# Fitting a helical minibinder to the ribonuclease VapC

A binder at this site on the ribonuclease VapC from Verrucomicrobiota has to reconcile two kinds of chemistry. Nonpolar side chains, which favor burial, lie among arginines and other polar groups that need water or hydrogen-bonding partners. The starting design is a helical minibinder of 64 residues.

Target sequence: MAVNVALDTNAYSEFMRGESTRVQIVRSARRIFLPLIVLGELQAGFVAGNRESDNSANLQRFLNSARVSVLLPDEQTTHHYAQIHLQLRRQGLAIPTNDLWIAALTIQHGLILCTSDAHFKHIPQVPRC

Starting binder sequence: MKKKYKEIYKILSPKQKKEFEFYMEAIELFEKEKKKGGSSKEIDKILELLRQKIILLAIEKDED

Structure prediction before any mutation:
């Protein structure tokens, strides 16, 4: 059964290192979504490192696949963001702002989030793989 | 390293398997050159690029 997945920054990096679980998820997925915020985090890491041109070329090849789309926030995203923000505040919890946007986009588009980040345990309505 | 390549190979289409085989032949050639000695910095860079080309075959699924 093919599903639509979103990748966080670490999941993309794990895929590019050939981590077998991530490779299997990426191969089997119907559609793969990179949130714009994840793209920004990846590019920031590339600029800070010593392999920027190679890493940028790899990301470009990844993005050129017909199965891959960049996911942009819109006004509907802000409503999901606000609900999650209130939910976490009521629990006395905070997560990084970028993770909150990723969660909002994942919920908005009915995706499964490919992540190992423990922060998403606090948002059980985000399905994870 | 060989285990993950075998797993990737199994999931590839016939067209992608030909590409994989080309990259693996190149990897084997450059690994032989590395074992002969001398500077390996440029060879290591080429090997890493070839390995990444193999991994990226997994995203290039043209038909469902």

All structures here are computed, and every judgment of binding reflects how a modelled interface is rated, with nothing measured. Substitutions are always in the binder. Each design is compared with the parent sequence, the best found up to that point.

## The central face of helix 3

The first design carries I55Q/E60M. Binder Ile55, in helix 3, rests on target Phe15, Met16 and Gly18, while Glu60, in the following loop, only grazes target Arg27. The design ranks far lower, and no reliable complex is predicted. Placing an amide against a nonpolar patch may be costly, although the two substitutions cannot be separated.

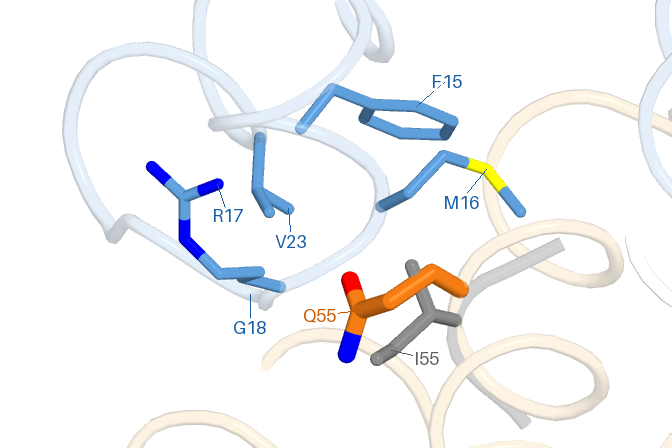
I55Q beside target Phe15, Met16 and Gly18, with the old side chain in gray, the new one in orange and target residues in blue. The close-ups each come from a single predicted structure, whose polar contacts are dashed; the text counts only contacts that most of the models share.

Q52R/I55M changes Ile55 together with binder Gln52, which contacts target Met16 and hydrogen-bonds to Asn58. The pair is predicted to impair binding severely, again leaving the placement of the binder uncertain. Methionine is nonpolar, so polarity at 55 cannot explain both results. Its length may be unsuitable, or arginine may fit poorly on an already arginine-rich surface.

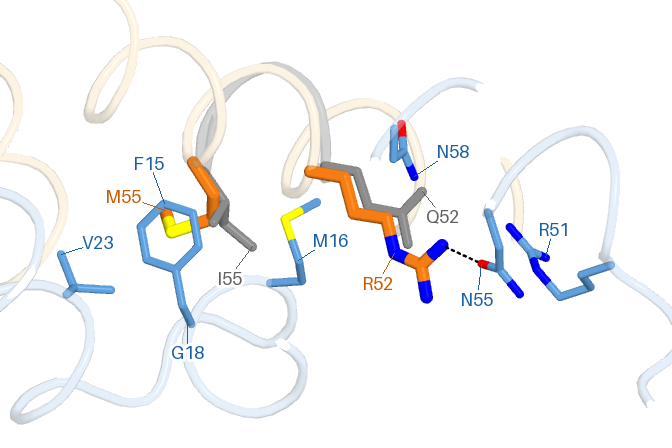
Q52R/I55M near target Phe15, Met16, Asn55 and Asn58.

L56F alters the next residue of helix 3, a leucine lying against target Met16, Asn58, Arg61 and Phe62. The ranking is essentially unchanged. Phenylalanine keeps the same partners, while small contacts elsewhere are gained and lost, including the loss of binder Ala58's backbone hydrogen bond to target Arg67. There appears to be room for a ring here.

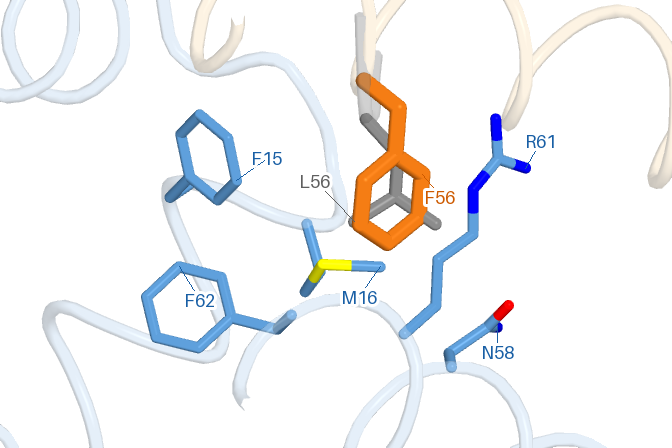
L56F among target Met16, Asn58, Arg61 and Phe62.

In A58Y/D64E, the original alanine touches target Phe15 and bonds through its backbone to Arg27 and Arg67, whereas the terminal Asp64 has no persistent partner. This design ranks about level with the parent sequence. The tyrosine reaches target Val23, but the bond to Arg27 disappears and binder Ile59 leaves target Val26, so gains and losses may cancel.

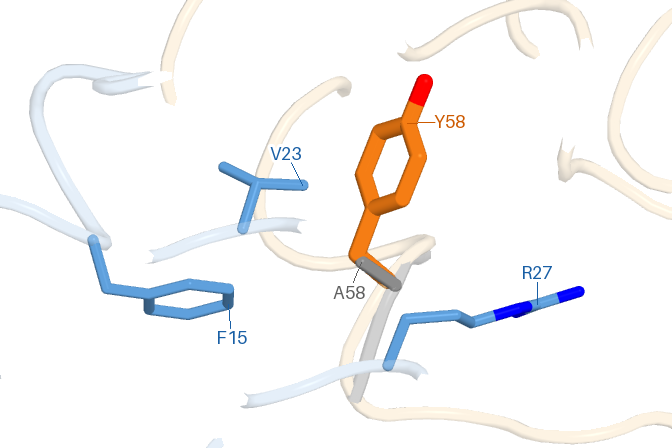
A58Y with target Phe15, Val23 and Arg27.

## Helix 1 and the length of helix 3

I11L/R51Q replaces binder Ile11, which lies against target Arg27 and accepts a backbone hydrogen bond from it, and binder Arg51, which makes no lasting contact. The design is predicted to bind more tightly and becomes the parent sequence. Leucine preserves the Arg27 contacts and the glutamine remains unengaged, but binder Glu48 gains a salt bridge to the target's own Arg51. Removing a nearby positive charge may free that glutamate, though neither substitution is tested alone.

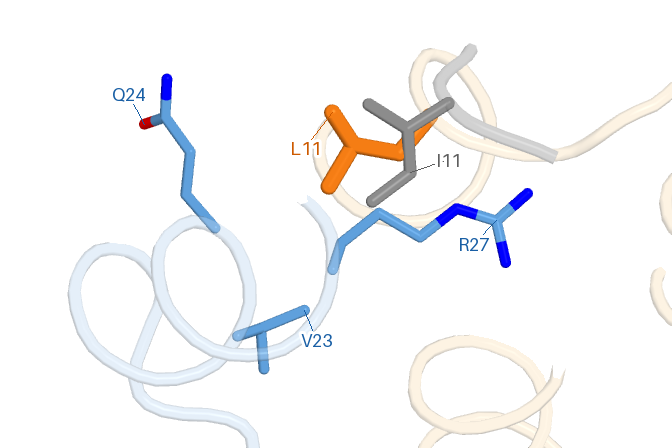
I11L alongside target Val23, Gln24 and Arg27.

I55F/L57D/I59Q changes three residues of helix 3. Binder Ile55 covers target Phe15 through Gly18, and Leu57 bonds through its backbone to target Arg27. Ile59 sits against target Val26, Phe62, Ser65 and Val68, with backbone bonds to Ser65 and Arg67. The design ranks far lower and yields no dependable binding geometry. Crowding at 55, a new charge at 57 and a polar group in the hydrophobic site at 59 are all plausible causes.

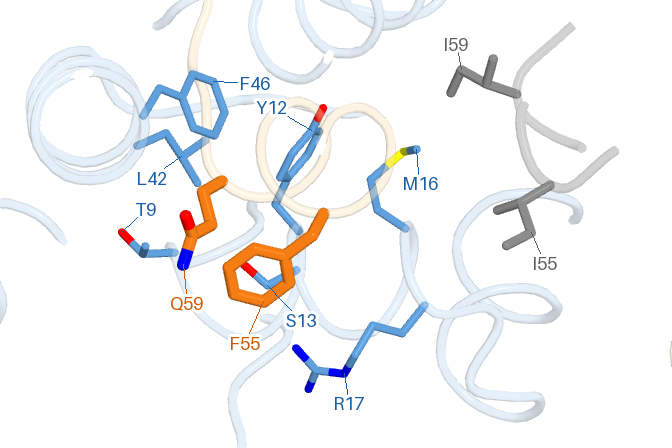
I55F and I59Q, with the variant superimposed on the earlier design's pose, shown with target Tyr12, Met16, Arg17 and Phe46.

K45Y, earlier in helix 3, replaces a lysine that forms a salt bridge with target Asp54. Predicted binding hardly moves. The tyrosine hydrogen-bonds to Asp54 and lies against both it and target Arg51, while binder Glu48 loses its packing against that arginine. One polar interaction seems to stand in for the other.

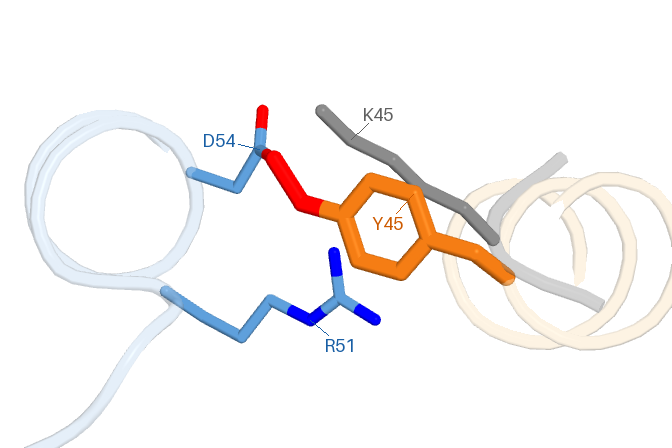
K45Y next to target Arg51 and Asp54.

I55A/L56F again alters the isoleucine over target Phe15 through Gly18 and the leucine against target Met16, Asn58, Arg61 and Phe62. The combination is predicted to improve binding, and both substitutions are carried forward. Ala55 keeps target Phe15 and Met16, and Phe56 keeps the leucine's partners apart from Phe62. In helix 1, binder Tyr5 now hydrogen-bonds to the target Gly18 backbone and Ile8 meets target Val23, although binder Lys4 loses its bond to target Arg17. Since L56F alone was neutral in an earlier background, the smaller residue at 55 may let the helices settle better, perhaps in concert with the ring.

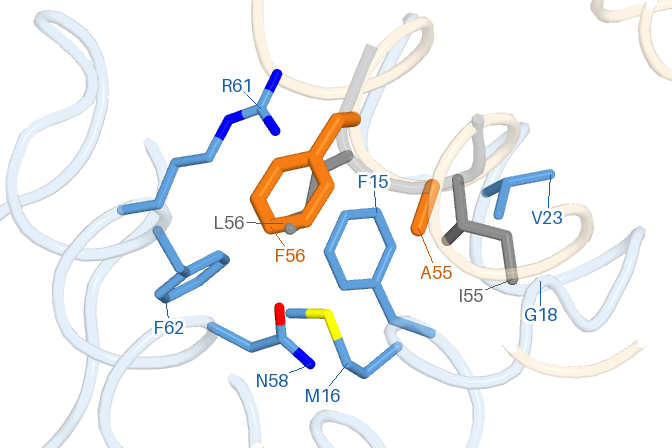
I55A/L56F against target Phe15, Met16, Asn58, Arg61 and Phe62.

## The C-terminal loop and the flanking helices

K61L replaces a loop lysine that lies along target Arg27 and Arg67, close to the positive charge of the latter. The design is predicted to bind much more weakly. Leucine retains only Arg67, and binder Leu12 also loses contact with target Arg27. The lysine's long, flexible chain probably helps hold Arg27 in place, a benefit that seems to outweigh the charge repulsion.

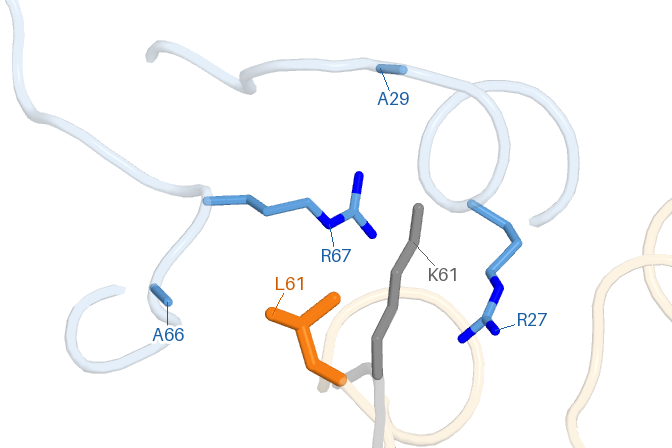
K61L near target Arg27, Ala29 and Arg67.

E7W/F56H changes binder Glu7, which touches target Gln24 from helix 1, and Phe56, which rests on target Met16, Asn58 and Arg61. It ranks far below the parent sequence, with no well-defined complex. Tryptophan may be too bulky at 7, or histidine too polar at 56.

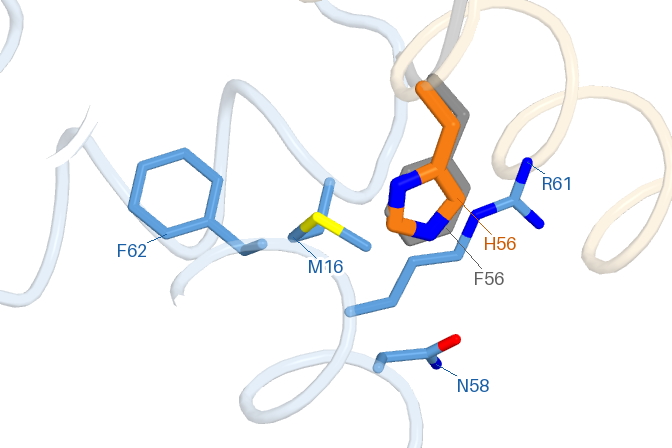
F56H with target Met16, Asn58, Arg61 and Phe62.

E7L/K41E pairs another replacement of the glutamate beside target Gln24 with a charge reversal at binder Lys41, which has no regular target contact. This design ranks higher and is adopted as the parent sequence. Leu7 still touches Gln24 and Glu41 finds no partner, so the contacts do not explain the gain.

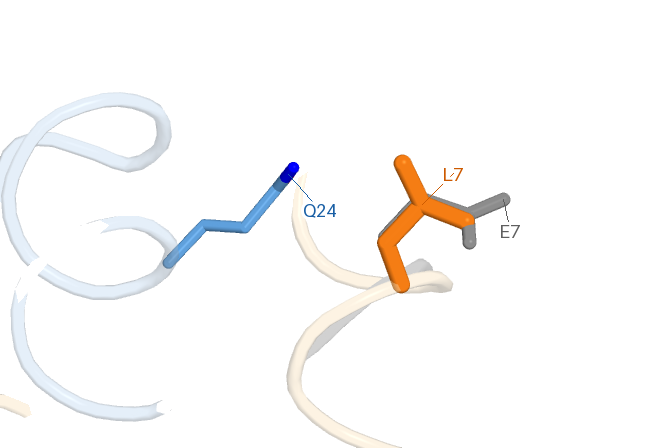
E7L beside target Gln24.

F56H/E60A again replaces the ring against target Met16, Asn58 and Arg61, along with binder Glu60, which now forms a salt bridge to target Arg61. The result is a large predicted impairment of binding. Histidine keeps the same neighbors and adds a hydrogen bond to Asn58, and the backbones of binder residues 58 and 60 bond to target Arg27. However, the salt bridge is gone, as is some packing on target Phe15 and Val23. Both His56 designs fare badly, suggesting a preference for a nonpolar residue, although each carries a second substitution.

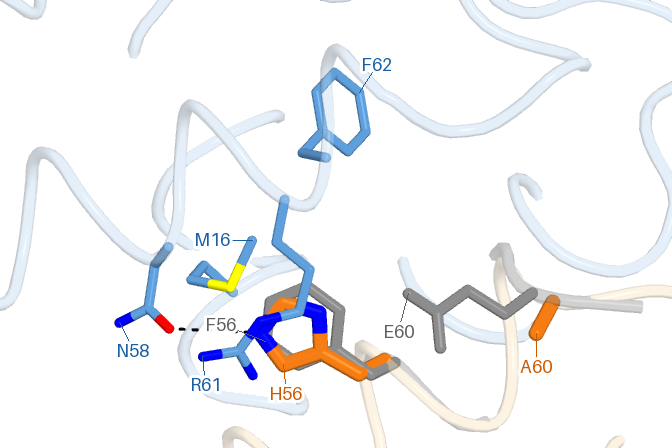
F56H/E60A, shown with target Met16, Asn58, Arg61 and Phe62.

## Polar edges and the hydrophobic pocket

Q52N shortens a binder side chain that hydrogen-bonds to target Asn58. The design is predicted to bind more tightly, and the asparagine is retained. It keeps the Asn58 bond and adds one to the target Met16 backbone. Binder Gln51 also meets target Arg17, while Ile59 loses its backbone bond to target Ser65. The shorter amide is apparently better placed to bridge Met16 and Asn58.

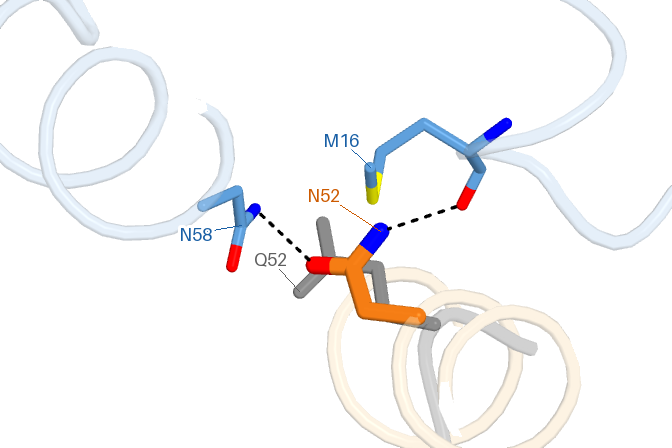
Q52N between target Met16 and Asn58.

K4M/D64Q replaces binder Lys4, now resting on target Ser20, and the unengaged Asp64. The design ranks far lower. Methionine still touches Ser20 and the glutamine remains free, leaving no explanation in the contacts.

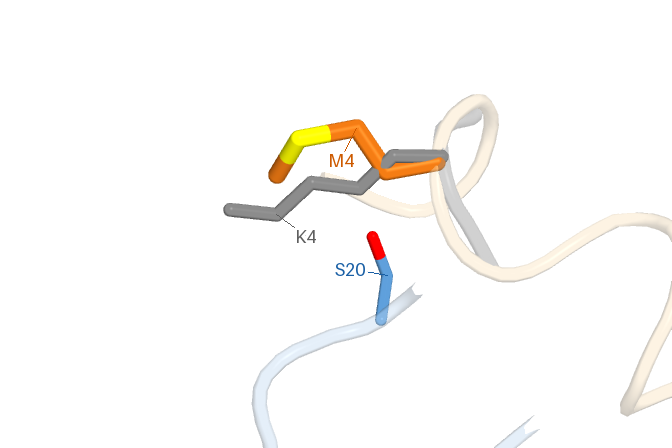
K4M next to target Ser20.

Q16E/K45Y/I59L spans two helices. Binder Gln16, in helix 2, hydrogen-bonds to target Arg27, and Lys45 now sits near the like charge of target Arg51. Ile59 contacts target Phe15, Val26, Ile32, Phe62 and Val68. Together the substitutions are predicted to improve binding, and all three enter the parent sequence. Glu16 forms a salt bridge with Arg27, and Tyr45 lies against target Arg51 and hydrogen-bonds to Asp54. Leu59 touches Val26, Phe62 and Ser65 and keeps the backbone bond to target Arg67, while binder Phe56 reaches Phe62. Better charge complementarity is a plausible reason, but the individual contributions are unresolved.

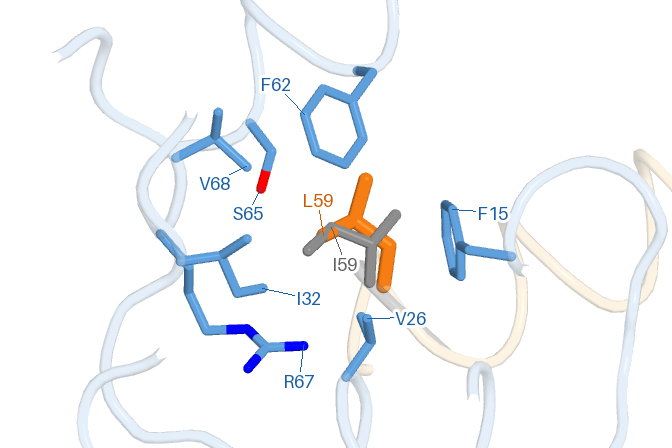
I59L among target Phe15, Val26, Ile32, Phe62, Ser65 and Val68.

K4Q/L11M changes the lysine on target Ser20 and the leucine that packs against target Arg27 and bonds to it through the backbone. Its rank is about the same, and the parent sequence stands. Those contacts persist, with methionine also reaching target Gln24. This tolerance suggests that a positive charge at 4 is not essential.

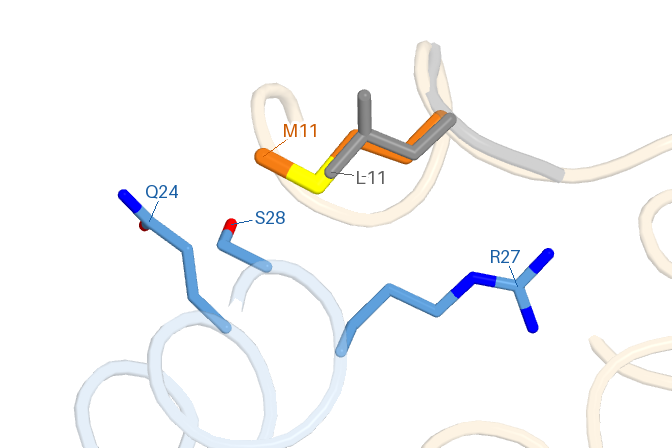
L11M near target Gln24, Arg27 and Ser28.

## What the site asks of a binder

The best design overall is the one completed by Q16E/K45Y/I59L. It also carries E7L, I11L, K41E, R51Q, Q52N, I55A and L56F, ranks far higher than the starting design, and has a confidently predicted interface.

Final binder sequence: MKKKYKLIYKLLSPKEKKEFEFYMEAIELFEKEKKKGGSSEEIDYILELLQNKIAFLALEKDED

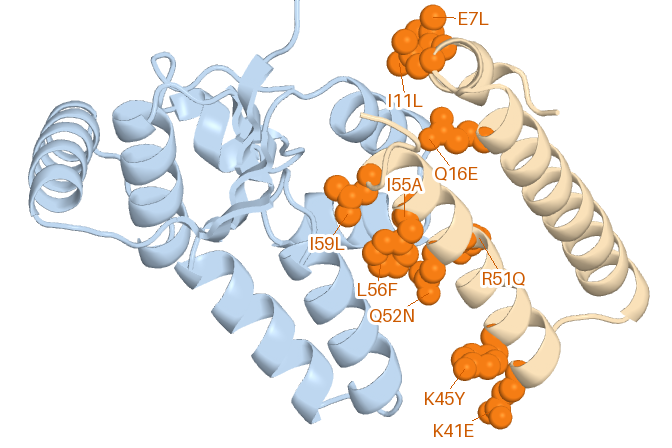
The final complex, with the target in pale blue, the binder in pale orange and side chains that differ from the start as orange spheres.

The predictions favor a closely fitted nonpolar face on helix 3: a small residue at 55 over target Phe15 and Met16, phenylalanine or leucine at 56, and a branched aliphatic residue at 59 against target Val26 and Phe62. Beside this face, they favor a short amide at 52 that links the target Met16 backbone with Asn58.

The target's arginines organize the rim. In the favored arrangement, Arg27 is surrounded by binder Ile8, Leu11, Leu12, Glu16 and Lys61, and both it and Arg67 bond to the binder's backbone. Binder Glu48 and Glu60 pair with target Arg51 and Arg61, respectively, while the binder's Tyr5 and Tyr45 combine packing with hydrogen bonds.

The clearest change to avoid is replacing binder Lys61 with leucine. Less certainly, because they appear only alongside other substitutions, the predictions disfavor long or bulky residues at 55, arginine at 52, histidine at 56 and glutamine at 59.